Variants of a nanobody designed against the anti-sigma F factor antagonist

The target is the bacterial anti-sigma F factor antagonist: MKYEVQENCLTIFLPGELDHHNAEEIRKRSDYLIDQNHIRYVIFDFTDTTFMDSSGIGVIMGRYKRIYMLGGEVCAVHTSERMKKILTMSGVTRIMQIYEEDR

The starting binder is a nanobody, numbered sequentially along its chain: QVQLQESGGGLVQPGGSLRLSCAASGFTLSDHIMNWVRQAPEKGLEWVSAIIAGAGITYYKDSVKGRFTVSRDNAKNTLYLQMNSLKPEDAAQYYCAKNEVAEDGLSLYRGQGTQVTVSS

All structures described here, and all gains, losses and neutral effects, are computational estimates rather than measurements.

The binder with S30V is predicted to roughly match the reference, meaning the best design so far, here the starting sequence. S30, in CDR1, only grazes target Y41, and valine makes no persistent contact. The position appears to contribute little, and the change is not kept.

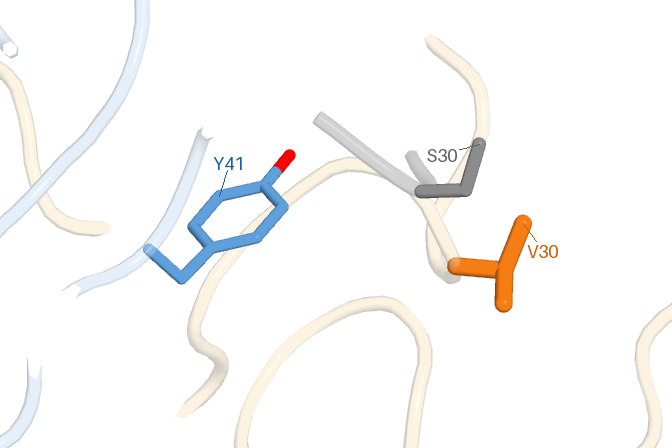
S30V beside target Y41, with the old side chain in gray, the new one in orange and the target in blue. In every panel, a dashed line is a polar contact in that particular model; the text counts only contacts that most of the models share.

Mutant Y59E is classified as strongly reducing predicted affinity. In the reference, Y59 of CDR2 rests against target V77 and Y99, whereas the mutant cannot be placed reliably on the target. Replacing a broad aromatic ring with a carboxylate probably removes useful packing and puts a charge against a largely nonpolar patch.

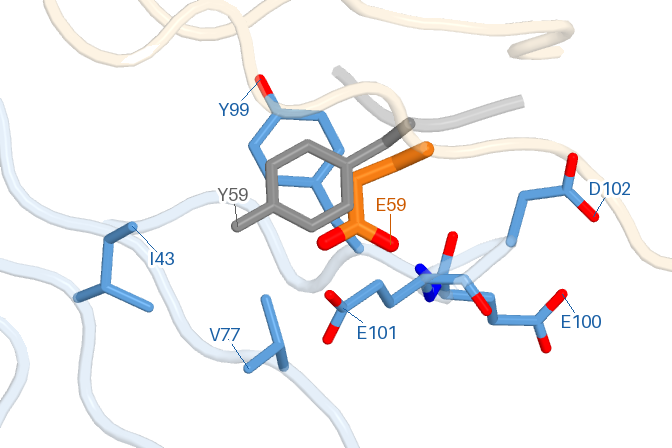
Y59E with nearby target residues, including I43, V77 and Y99.

Introducing I52R/N99P into the binder greatly lowers its predicted affinity. Beforehand, I52 in CDR2 packs against target Y41, and N99 in CDR3 lightly touches target E73, Q97 and Y99. Afterward, the model gives no dependable binding arrangement. A long, charged arginine may fit poorly in place of isoleucine, and proline restricts the backbone, but this mutant cannot separate their effects.

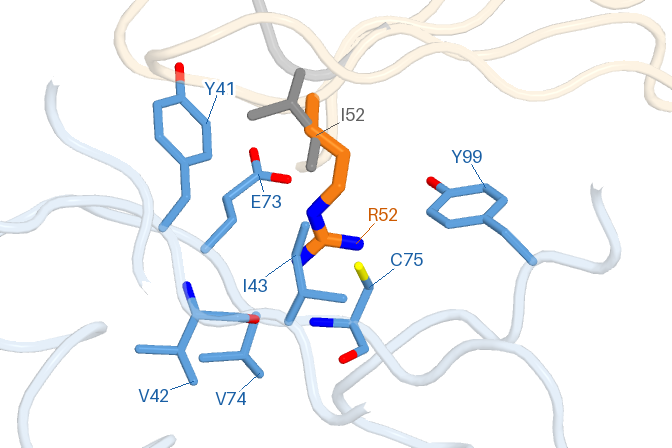
I52R, with the mutant superimposed on the reference pose, among target residues including Y41, I43, E73 and C75.

The binder with I52E is predicted to underperform the reference by a wide margin. Where isoleucine lies against target Y41, no contacts can be assigned to glutamate because the binder's placement becomes uncertain. This single change suggests that position 52 needs a nonpolar side chain, since a carboxylate is costly to withdraw from water without a compensating partner.

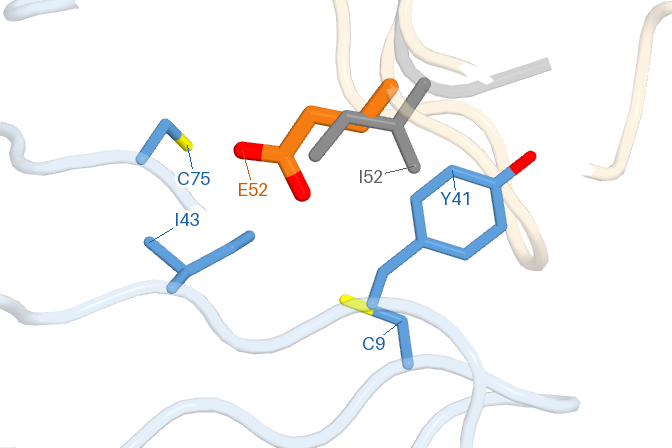
I52E, superimposed on the reference pose, with target C9, Y41, I43 and C75.

Mutant N35D/I52F is computed to be affinity-reducing. In the reference, N35 of CDR1 forms a hydrogen bond with target Y99 and binder I52 contacts target Y41; the mutant has no well-defined pose. Aspartate adds a charge and removes a hydrogen-bond donor, while phenylalanine adds bulk. Either or both could be responsible, and the starting sequence remains the reference.

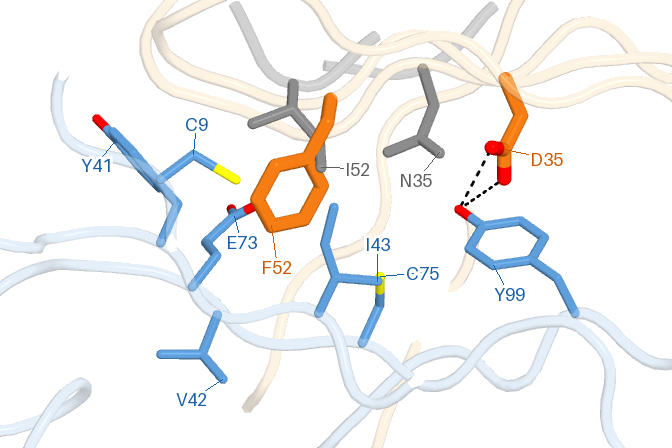
N35D/I52F with target residues including Y41, I43, C75 and Y99.

Introducing A53G raises the binder's predicted affinity, and the mutant becomes the reference. A53, in CDR2, brushes target Y41, and glycine makes similarly faint contact with target N8, C9 and Y41. The clearer gains lie elsewhere: binder A55 forms a backbone hydrogen bond with target E7, binder I57 packs against target I43, and binder D62 meets target D102. Removing the methyl group may give the loop the room or backbone freedom to settle against the target.

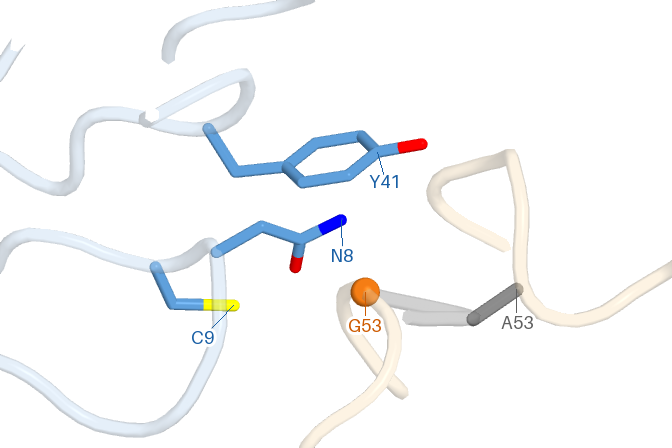
A53G with target N8, C9 and Y41.

The binder with G54S is expected to bind about as well as the reference. G54, in CDR2, has a backbone hydrogen bond with target N8, and serine hydrogen-bonds to both E7 and N8 in that target loop. Binder D104 also gains a backbone hydrogen bond with target R94. The added bonds bring no clear benefit, perhaps because they replace bonds to water, and glycine is retained.

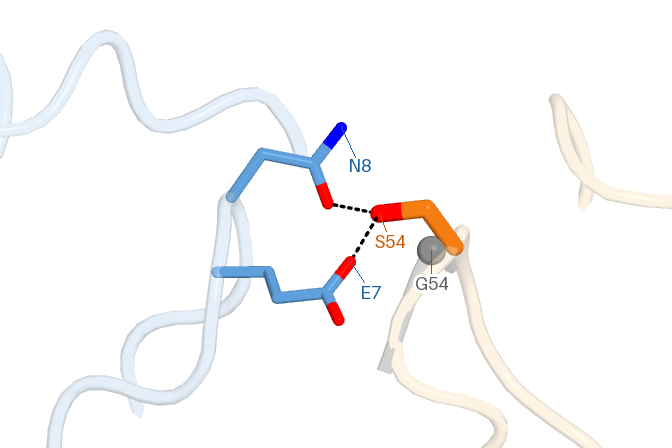
G54S with target E7 and N8.

Mutant N99P is classified as strongly enhancing predicted affinity and is carried forward. In the current reference, binder N99 packs against target Q97, whereas proline only skims target E73. However, binder H32 gives up a backbone hydrogen bond with target Y41 and gains packing and a hydrogen bond with target E73. Binder I33 also reaches target V74, while binder D62 loses contact with target E101. Proline may act indirectly, stiffening CDR3 in a shape that helps CDR1 engage the target strand. The result also points to arginine as the likelier liability in I52R/N99P, although that mutant lacks A53G.

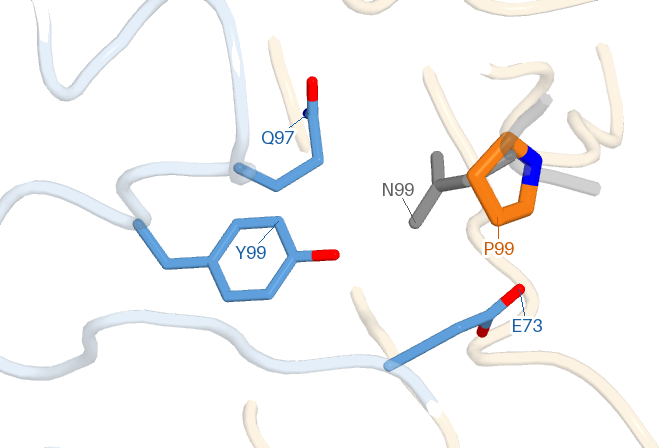
N99P with target E73, Q97 and Y99.

Introducing I33G sharply lowers the computed affinity. I33, in CDR1, lies against target E73, V74, C75 and Y99, and glycine preserves only the backbone hydrogen bond with E73. Hydrogen bonds from binder D31, N35 and A55 to target Y41, Y99 and E7, respectively, also disappear. New contacts, such as binder I52 with target Y99, apparently cannot make up for the missing hydrophobic side chain.

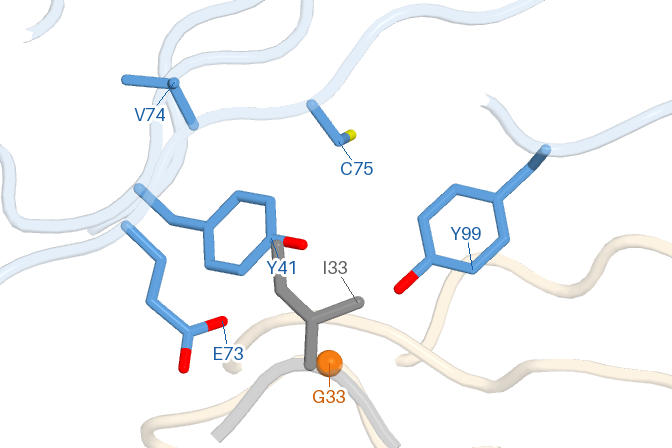
I33G with target Y41, E73, V74, C75 and Y99.

The binder with D31Q/V101I is predicted to outbind the reference and replaces it. In CDR1, Q31 keeps the backbone hydrogen bond that aspartate makes with target Y41. In CDR3, V101 contacts target Y68, whereas I101 contacts Y64 in a target helix. Binder A55 gains packing with target C9 but loses its bond to E7, binder L106 shifts its packing from target I95 to R94, and binder I33 leaves target V74. The larger aliphatic group or the removal of a negative charge could help, but neither change is tested alone.

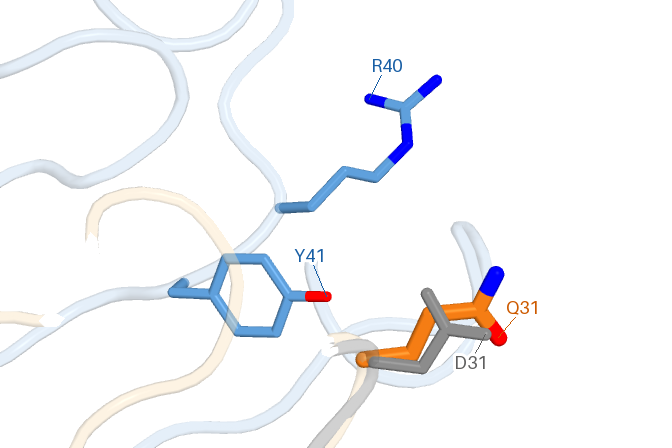
D31Q with target R40 and Y41.

Mutant I52F is modelled as strongly affinity-reducing. Binder I52 sits against Y41 and I43 on a target strand; phenylalanine keeps I43 but exchanges Y41 for target C75. Binder A55 loses its packing with target C9, and binder D62 loses a backbone hydrogen bond with target D102, though their like charges also separate. Nonpolar character alone thus seems insufficient at position 52, where a bulky ring may displace CDR2.

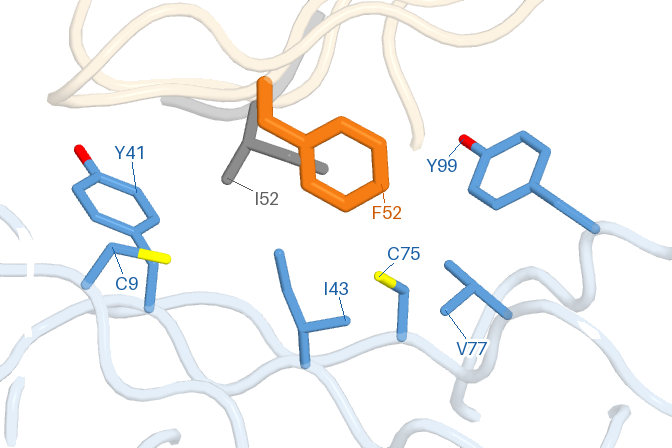
I52F with target residues including C9, Y41, I43 and C75.

Introducing A55F/D104Q greatly lowers the expected affinity. A55, in CDR2, fits against target Q6, E7 and C9, while phenylalanine packs only against Q6 and makes a backbone hydrogen bond with E7. Residue 104, in CDR3, is in marginal contact with target R94 both before and after. Binder S30 and H32 gain backbone hydrogen bonds with target Y41. Crowding at position 55 is a plausible cause, but a contribution from D104Q cannot be excluded.

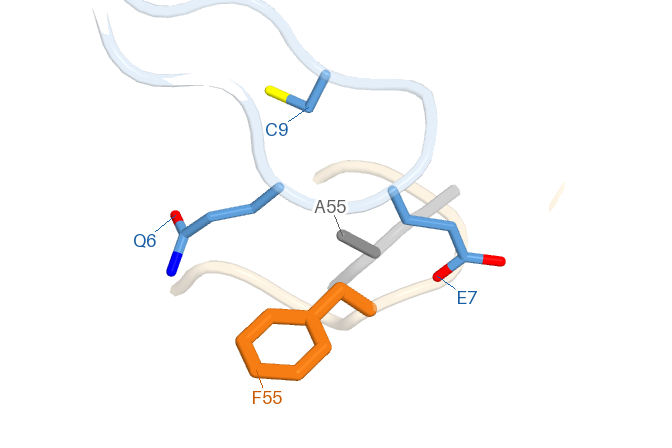
A55F with target Q6, E7 and C9.

The binder with D104Y approximately matches the reference in predicted affinity. Aspartate only grazes target R94, and with tyrosine a backbone hydrogen bond to that residue forms. The tolerance of such different side chains suggests that this CDR3 position is peripheral. The change is not kept.

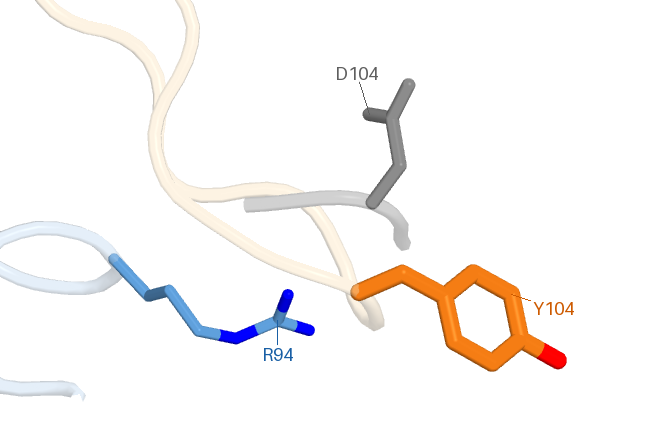
D104Y with target R94.

Mutant H32N/G54H is predicted to be strongly affinity-reducing. Binder H32 packs against and hydrogen-bonds to target E73, whereas asparagine has only a backbone hydrogen bond with target Y41. Binder G54 lightly touches target E7, N8, C9 and Y41; histidine here packs against E7, and binder A55 loses contact with target C9. The decline could reflect weaker engagement of target E73, added bulk in CDR2, or both.

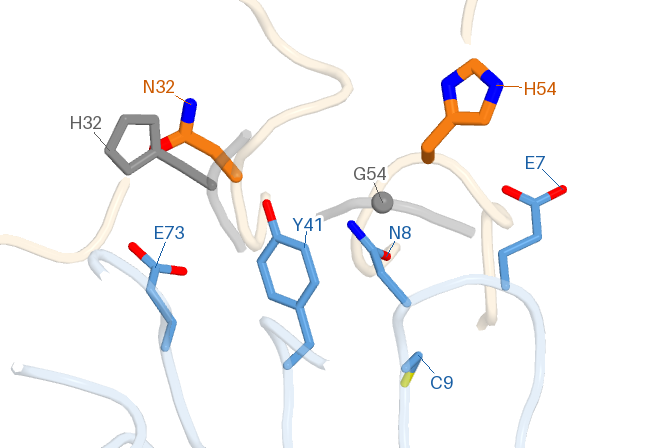
H32N/G54H with target E7, N8, C9, Y41 and E73.

Introducing L106D lowers the modelled affinity. L106, in CDR3, forms a backbone-to-backbone hydrogen bond with target R94 and packs against target R94, M96 and Q97, while aspartate holds no lasting contact. Binder I57 also leaves target I43. The short, charged side chain probably prefers water to this surface, and gains elsewhere, including a hydrogen bond from binder S107 to target Q97, do not appear to compensate.

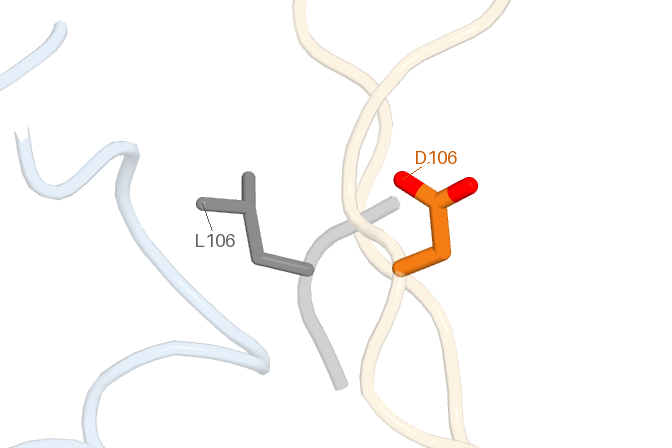
L106D, with the reference binder superimposed on the mutant pose and no target residue near enough to be drawn.

The binder with G53V is predicted to fall far short of the reference. Glycine lies just within reach of target C9 and Y41, whereas valine has no stable contact, and binder A55 loses its packing with target Q6 and C9. Binder I33 and P99 gain contacts with target V74 and Q97, respectively. Together with A53G, this suggests that a side chain at position 53 hinders the close fit of CDR2.

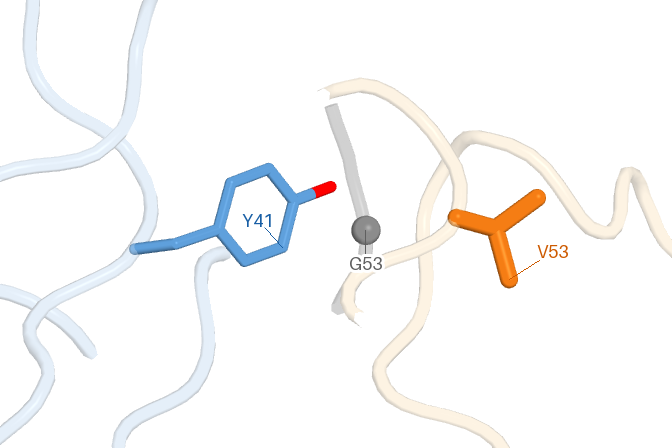
G53V with target Y41.

Mutant G54K/L106F is classified as reducing predicted affinity. Binder K54, like glycine, makes only glancing contact with target E7, N8 and Y41, and neither it nor binder A55 now touches target C9. Binder F106 retains the backbone bond with target R94 and the packing with M96 and Q97, but leans on target I95 in place of R94. Binder I33 gains target V74. These modest rearrangements do not establish which change is responsible, and neither is kept.

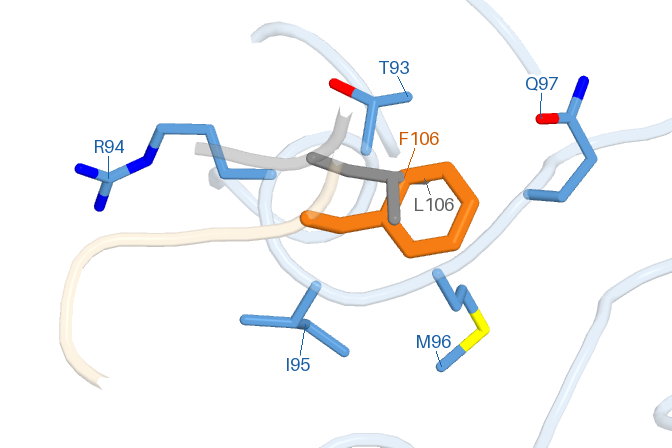
L106F with target T93, R94, I95, M96 and Q97.

The best design overall carries D31Q/A53G/N99P/V101I and is predicted, with a confidently modelled interface, to bind far better than the start: QVQLQESGGGLVQPGGSLRLSCAASGFTLSQHIMNWVRQAPEKGLEWVSAIIGGAGITYYKDSVKGRFTVSRDNAKNTLYLQMNSLKPEDAAQYYCAKPEIAEDGLSLYRGQGTQVTVSS

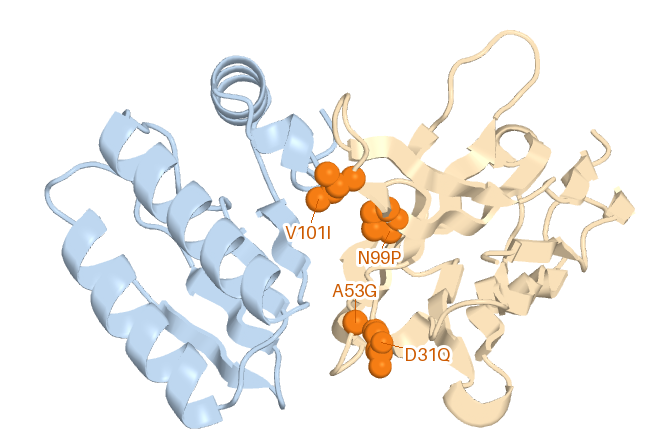
The final complex, with the target in pale blue, the binder in pale orange and the side chains that differ from the start as orange spheres.

The predictions favor a binder that covers the target's strands with well-fitted hydrophobic side chains: I33 against target E73 and C75, I52 against target Y41 and I43, and the aromatic Y59 against target I43 and V77. Leucine at binder position 106 extends the packing to target R94, M96 and Q97. In the best design, binder H32 hydrogen-bonds to target E73, binder N35 to target Q97 and Y99, and binder I101 packs against target Y64, although these residues, like binder Q31, are varied only in double mutants. Binder W47 and A50 against target Y99, and a salt bridge from binder K61 to target D102, are untested.

Loop shape also appears to matter. The predictions favor glycine at binder position 53 and proline at 99, though neither makes much direct contact, and more tentatively favor small residues at 54 and 55. Positions 30 and 104 tolerate the single changes tried, and extra hydrogen bonds alone bring no assured gain. The predictions disfavor removing the side chain at 33, adding one at 53, placing a bulky ring at 52, and introducing a negative charge at 52, 59 or 106.